A surface that mixes charged side chains, histidines and nonpolar patches poses an awkward chemical problem: a binder has to cover the greasy parts without stranding the polar groups beside them away from water. That was the problem set by our target, a DUF2249 domain-containing protein. All the structures and binding effects here were computed, not observed.

The target's sequence: MNDLAELDIRTIPPARKHPTIHARLDILAPGEALTLLNDHDPRPLRFELEHDHPGMFAFEYLESGPEVWRVLIRRT

The starting design, an 86-residue helical minibinder: QLPLHKKFYIEMAKFLKENREKLKKEFEEAKKVIEKIKSQKEKEKFINKILDEVLKKHPEHPGKIAVVLEALLDGKDFEELVKEYQ

Backbone model:
Amino acid sequence: MNDLAELDIRTIPPARKHPTIHARLDILAPGEALTLLNDHDPRPLRFELEHDHPGMFAFEYLESGPEVWRVLIRRT
Amino acid sequence: QLPLHKKFYIEMAKFLKENREKLKKEFEEAKKVIEKIKSQKEKEKFINKILDEVLKKHPEHPGKIAVVLEALLDGKDFEELVKEYQ
């Protein structure tokens, strides 16, 4: 299990956020995780992954705002 | 199988191309609403309301619509979104 990788998308230009997240998710082996730092609930991303890739990712909210949203995304 | 990144890119590019005029209109209408909202929390509530209805209104492409809604929250204009997938 590798949950040391943290991706802070608050510092990424808007046009690069989604591609950067997806590229990072692509390299996760089953059991590995990415921790995402965002300035809002990444609910649209969660919705996308749950509907386009059902069963592939699990979400765990480590910090739920109001200013910092820290969400662990695990490849199952 | 294609990596998630490449498969999604191809599918999203096709989605935006095939539905460009309709998506542009809907995006710009939603953007006008979200620009009048000063609170980030209220912007999120507006977007989450649309997400709650997506399966009923856009059953064929719900994940793709979610990406469009995230772009709205990120402050992209429609042409920025389209360029991302060219």

Each variant was made from the best design so far, which I will call the incumbent.

## Variant 1: Q40K+P62Y

The predicted affinity conferred by Q40K+P62Y trailed that of the starting design. Binder Q40, in helix 2, had grazed target H40, while binder P62, in helix 3, had rested on target F47. The variant could not be placed reliably, so its contacts offered no explanation.

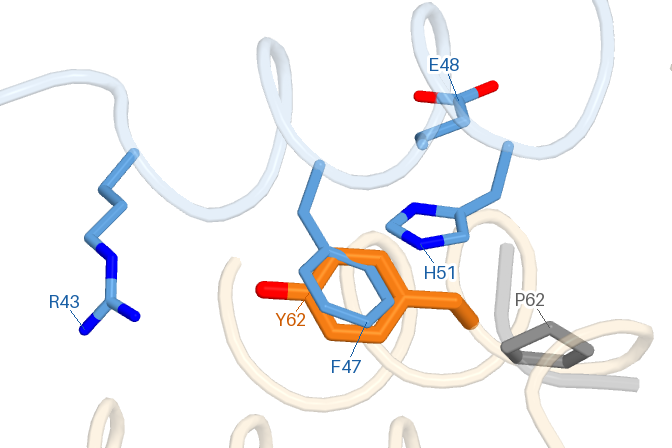
P62Y is overlaid on the earlier pose near target F47 and H51, with the old side chain gray, the new one orange and target residues blue. Each close-up shows one of several predicted models, with close polar atoms joined by dashes; a bond that most other predictions lack is treated as absent in the text.

## Variant 2: L4S

In the L4S variant, the binder's modelled hold on the target was weaker. This loop leucine had lain against target H53 and F57, its backbone hydrogen-bonded to target D26. Serine offers much less nonpolar surface, a plausible cause, although no trustworthy pose emerged.

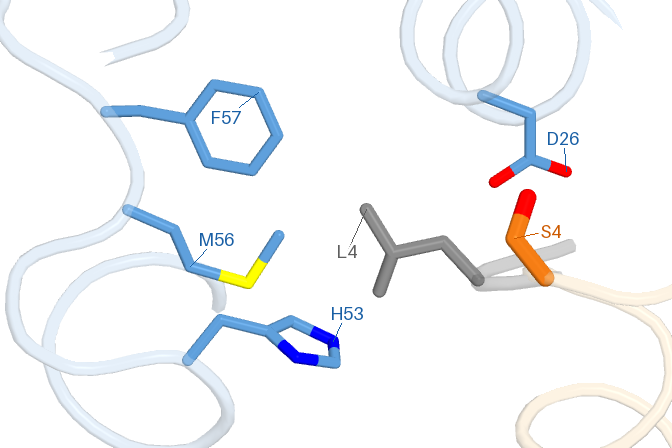
L4S is superimposed on the earlier pose beside target D26, H53, M56 and F57.

## Variant 3: L51M+D52W

L51M+D52W left the predicted hold looser than the incumbent's. In binder helix 2, L51 had touched target R43 and F47, and the binder's D52 had formed a salt bridge with that arginine. Tryptophan cannot replace the charge, but with paired mutations and an uncertain pose, I cannot assign the loss.

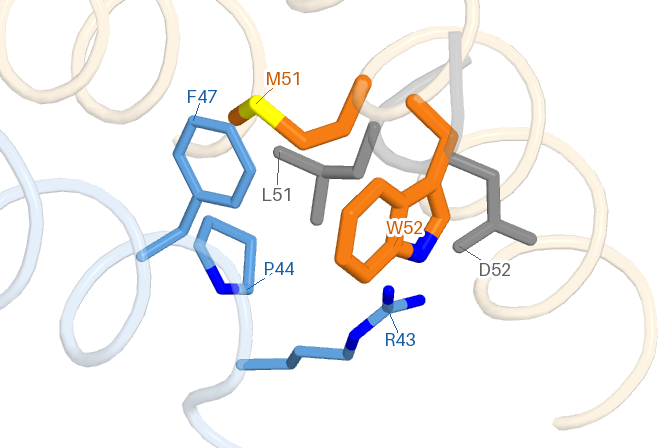
L51M+D52W is laid onto the earlier pose near target R43, P44 and F47.

## Variant 4: H5N+E70Y

The computed affinity of H5N+E70Y fell below the incumbent's. Binder H5, in helix 1, had contacted target H22, A23 and D26. Binder E70, in helix 3, had hydrogen-bonded to target H40 and leaned on P44 of the target. One side chain shrank and the other grew, but no dependable pose showed which mattered.

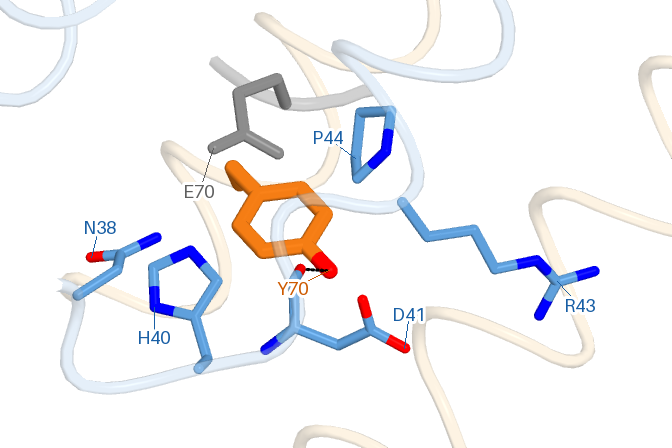
E70Y is shown with target H40, D41, R43 and P44.

## Variant 5: P62Y

With P62Y alone, the binder's predicted grip was weaker. This mutation was therefore enough to do harm without Q40K. The bound arrangement was again unresolved, but perhaps the compact, rigid proline suited target F47 in a way that a long aromatic side chain could not.

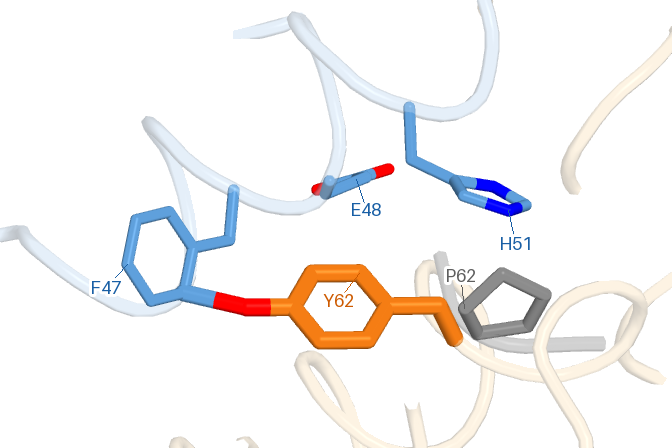
P62Y appears beside target F47, E48 and H51.

## Variant 6: V67Q

V67Q left the modelled hold about as it was. The valine, in binder helix 3, had touched target H18 and E48; glutamine hydrogen-bonded to H18 but gave up E48. A new hydrogen bond must repay the cost of shedding water, so the trade may have been even. The starting design stayed.

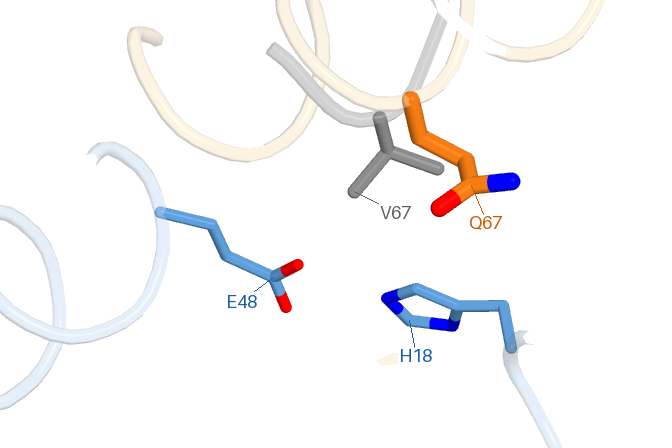
V67Q is drawn with target H18 and E48.

## Variant 7: K76M

The predicted affinity conferred by K76M far exceeded the incumbent's. In this binder loop, lysine had touched target P14 and hydrogen-bonded to its backbone. Methionine lay across both P14 and A15 of the target, and binder E70 gained a hydrogen bond to the backbone of target L45.

Proline and alanine present a small nonpolar patch, which methionine probably covered without the cost of pulling a charge out of water. K76M was carried forward.

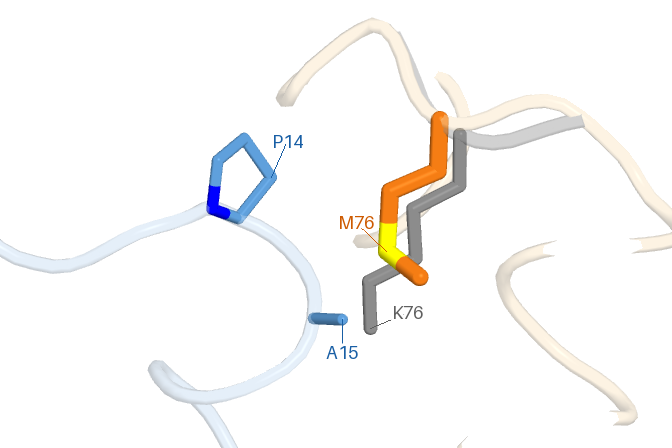
K76M is shown beside target P14 and A15.

## Variant 8: G63I+L73D

In the G63I+L73D variant, the computed hold was much weaker. Both mutations lay in binder helix 3. Glycine had only skimmed the target, whereas isoleucine met target H18, L45 and E48 in a shifted pose. Aspartate lost the leucine's contacts with target H40 and P44. Added bulk, lost packing or both could have been responsible.

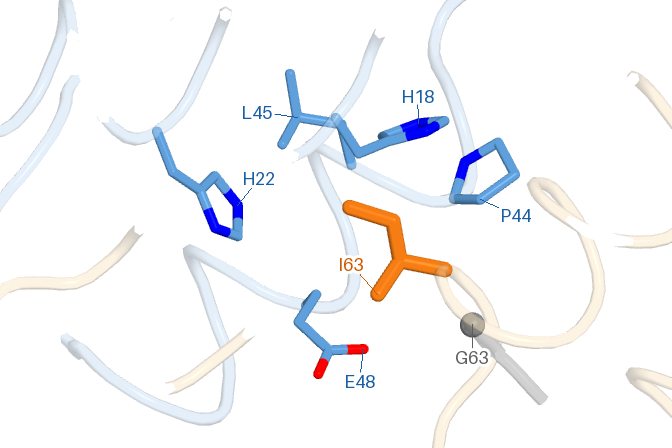
G63I is shown near target H18, L45 and E48, with the old binder laid onto the new pose.

## Variant 9: H5F+Q40I

H5F+Q40I left the predicted hold tighter than the incumbent's. Binder H5 had touched target H22 and hydrogen-bonded to target D26. Phenylalanine gave up the bond, kept both neighbours and reached target L25, L49, H53 and F57. Meanwhile, binder I40 settled against target H40, which glutamine had only brushed.

An aromatic ring filling a largely hydrophobic pocket is an attractive explanation, though neither mutation was tested alone. Both joined K76M in the incumbent.

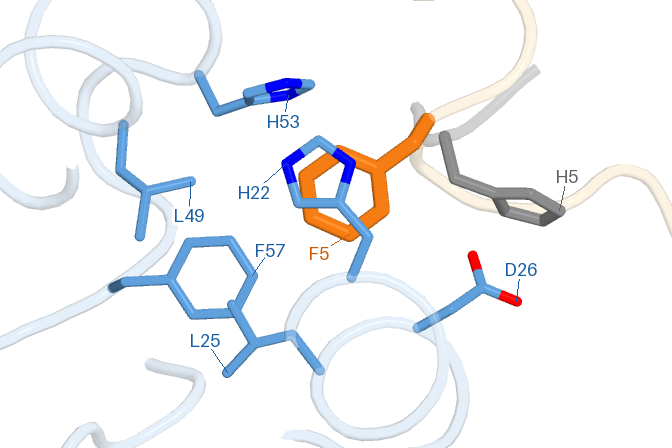
H5F is shown among target H22, L25, D26, L49, H53 and F57, with the old binder laid onto the new pose.

## Variant 10: I40E+N48E

The modelled affinity of I40E+N48E trailed the incumbent's. In binder helix 2, E48 turned a hydrogen bond with target R43 into a salt bridge, but E40 lost the packing on target H40. Exposed salt bridges often yield little, and this one apparently did not offset the other changes.

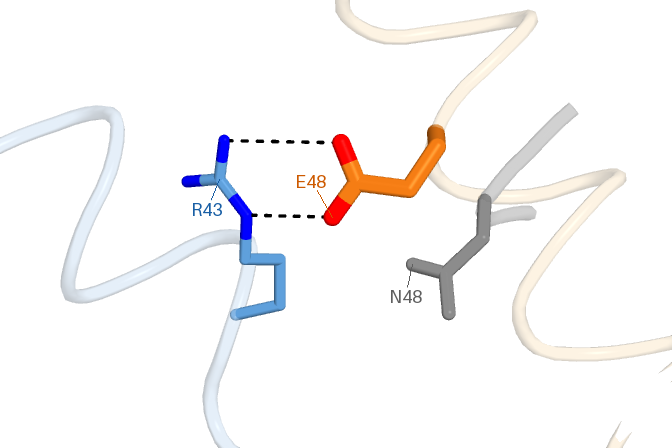
N48E is drawn with target R43.

## Variant 11: L4K+G63H

With L4K+G63H, the binder's expected hold was far weaker. Binder K4 gained a salt bridge to target D26 while losing the leucine's contact with target R75. Binder H63 pressed against target F47 and hydrogen-bonded to target H51. Elsewhere, binder F5 and I40 lost target F57 and H40, respectively, suggesting that the new contacts disturbed the wider fit.

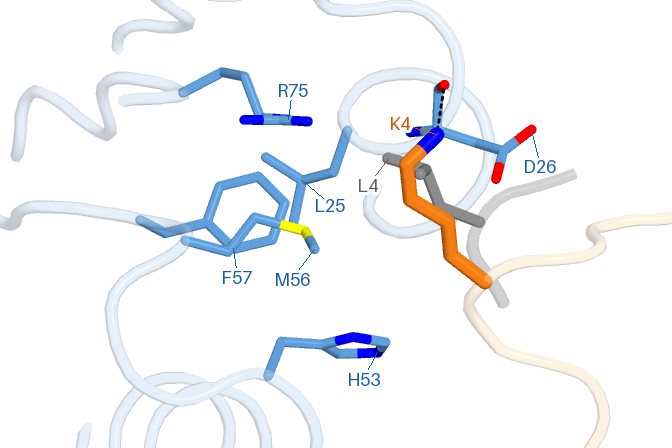
L4K appears with target D26, H53, M56 and R75.

## Variant 12: E35D+E70N

E35D+E70N tightened the predicted hold. Binder position 35, in helix 1, made no lasting target contact before or after. Binder N70 stayed against target P44 but lacked the glutamate's hydrogen bond to target H40.

These contacts did not explain the gain. Removing a charge from an interface bearing several target acids may have helped, but that is conjecture, and the mutations were not separated. Both entered the incumbent.

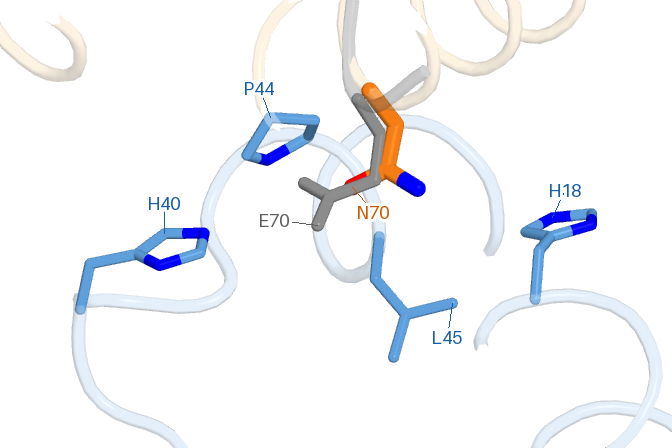
E70N is shown with target H18, H40, P44 and L45.

## Variant 13: F5V+N70T

The computed affinity conferred by F5V+N70T fell far short of the incumbent's. Binder V5 touched target H22 and A23 but no longer reached L25, D26, L49, H53 or F57, and binder T70 scarcely met target P44. I suspect the vacated pocket, although the threonine may have contributed.

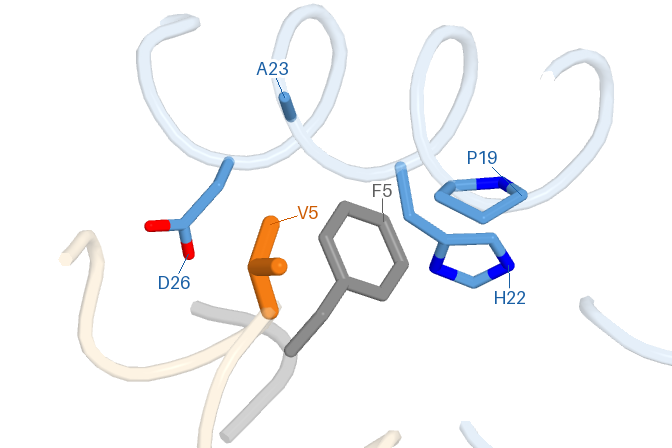
F5V is shown near target H22, A23 and D26, with the old binder laid onto the new pose.

## Variant 14: G63I

In the G63I variant, the modelled hold was much weaker. Isoleucine pressed on target E48, H51 and D52, which glycine had hardly touched, while binder F5 lost target F57 and binder V54 lost target F47. With the mutation now isolated, I infer that having no side chain here let helix 3 sit close to the target.

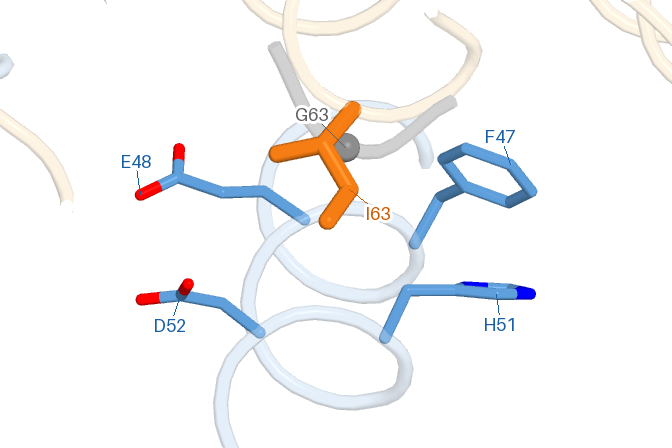
G63I is drawn with target F47, E48, H51 and D52.

## Variant 15: E44I+G63A

E44I+G63A left the predicted hold far looser. Binder E44, in helix 2, had hydrogen-bonded to the backbone of target D41 despite their like charges; isoleucine touched target H40 instead. Binder A63 met target E48 and D52. Even a methyl group may have been too much there, though E44I could share the blame.

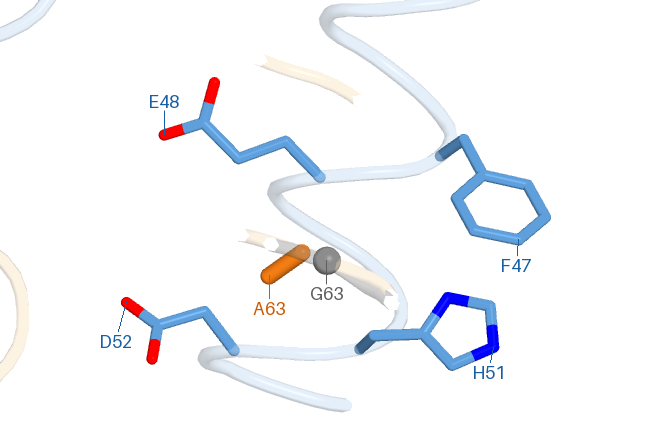
G63A appears beside target F47, E48, H51 and D52.

## Variant 16: P62Y

The expected affinity with P62Y, now tried on the updated incumbent, lagged far behind. Tyrosine touched target F47 and H51, just as proline had, but binder L51 lost its contacts with target R43 and F47. The larger ring seemed to keep its own partners at a neighbour's expense.

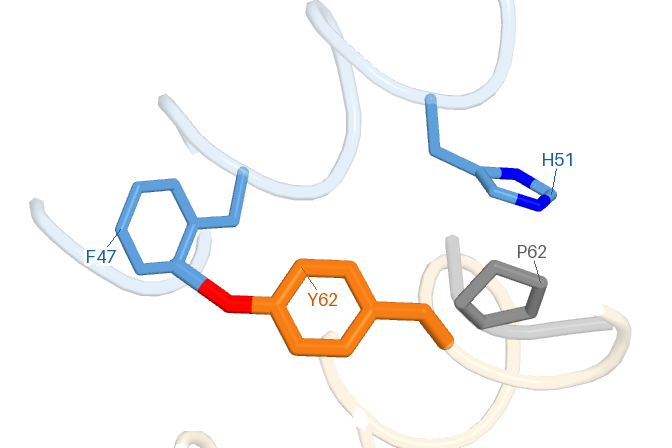
P62Y is shown with target F47 and H51.

## Variant 17: L55P

In the L55P variant, the predicted hold was essentially unchanged. Proline, in binder helix 2, kept the leucine's contact with target F47 but lost H51, and binder Y85 lost its hydrogen bond to target H18. Proline often disrupts helices, and the contacts did not explain this tolerance. The incumbent kept its leucine.

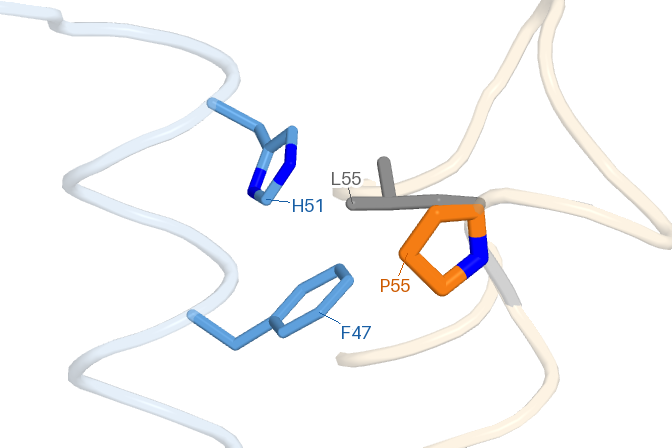
L55P is drawn beside target F47 and H51.

## Variant 18: I40E+M76K

I40E+M76K left the computed hold much looser. Binder E40 again failed to engage target H40, and the restored K76 touched target A15 but not P14. Charges had replaced nonpolar side chains at both sites. The outcome agreed with the earlier benefit of methionine, without revealing each mutation's share.

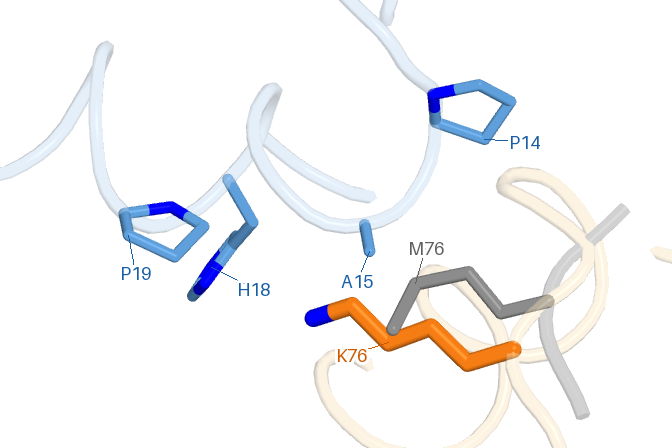
M76K appears with target P14, A15, H18 and P19.

## Variant 19: N48E+P62Y

The predicted affinity conferred by N48E+P62Y was far below the incumbent's. Binder N48 had rested on target R43, and binder P62 on target F47 and H51. No reliable pose emerged. Since P62Y alone had already been very costly, this told us little about N48E.

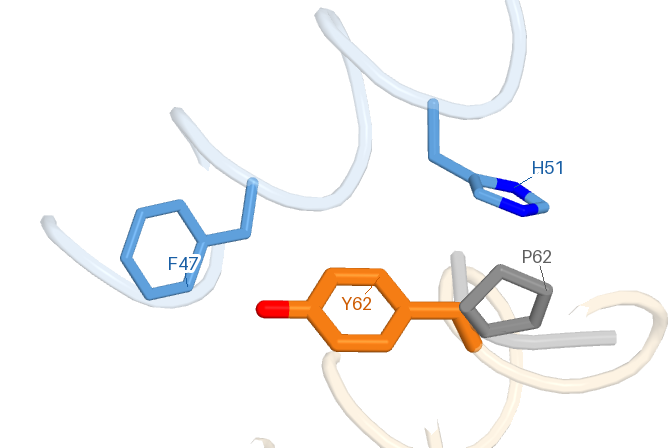
P62Y is drawn near target F47 and H51.

## What this target wants

The best design was variant 12, carrying H5F+E35D+Q40I+E70N+K76M. Its interface was modelled with confidence, and its predicted binding far surpassed that of the start.

Its sequence: QLPLFKKFYIEMAKFLKENREKLKKEFEEAKKVIDKIKSIKEKEKFINKILDEVLKKHPEHPGKIAVVLNALLDGMDFEELVKEYQ

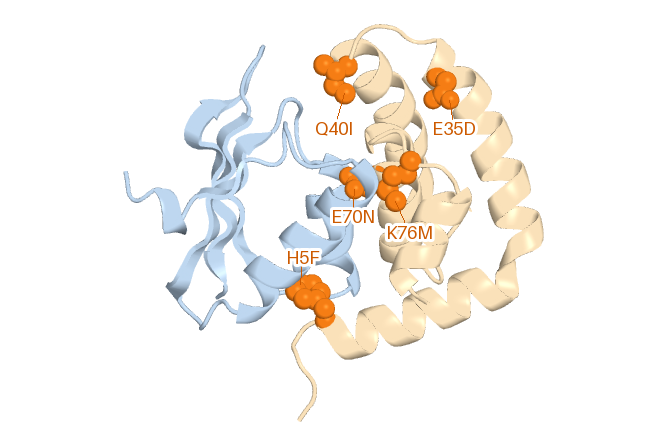
The final complex is shown with the target pale blue, the binder pale orange and the side chains that differ from the start as orange spheres.

The predictions favored nonpolar side chains matched to the space available. The clearest case was methionine at binder position 76, over target P14 and A15. Paired mutations also supported phenylalanine at binder position 5, in the pocket around target L25, L49 and F57, and isoleucine at 40, against target H40. Asparagine at 70, beside target P44, was favored in company with E35D.

They also favored keeping the binder's leucine at 4, its compact proline at 62 against target F47, and its glycine at 63, where every variant with a side chain fared far worse. More tentatively, they supported retaining binder L51 and D52 around target R43. Binder positions 55 and 67 each tolerated the one replacement tried.

The things to avoid, on these predictions, were bulk at binder positions 62 and 63, small side chains at 4 and probably 5, and charge at 76 and probably 40. A new salt bridge or hydrogen bond was no guarantee of better predicted binding, especially when packing was lost elsewhere.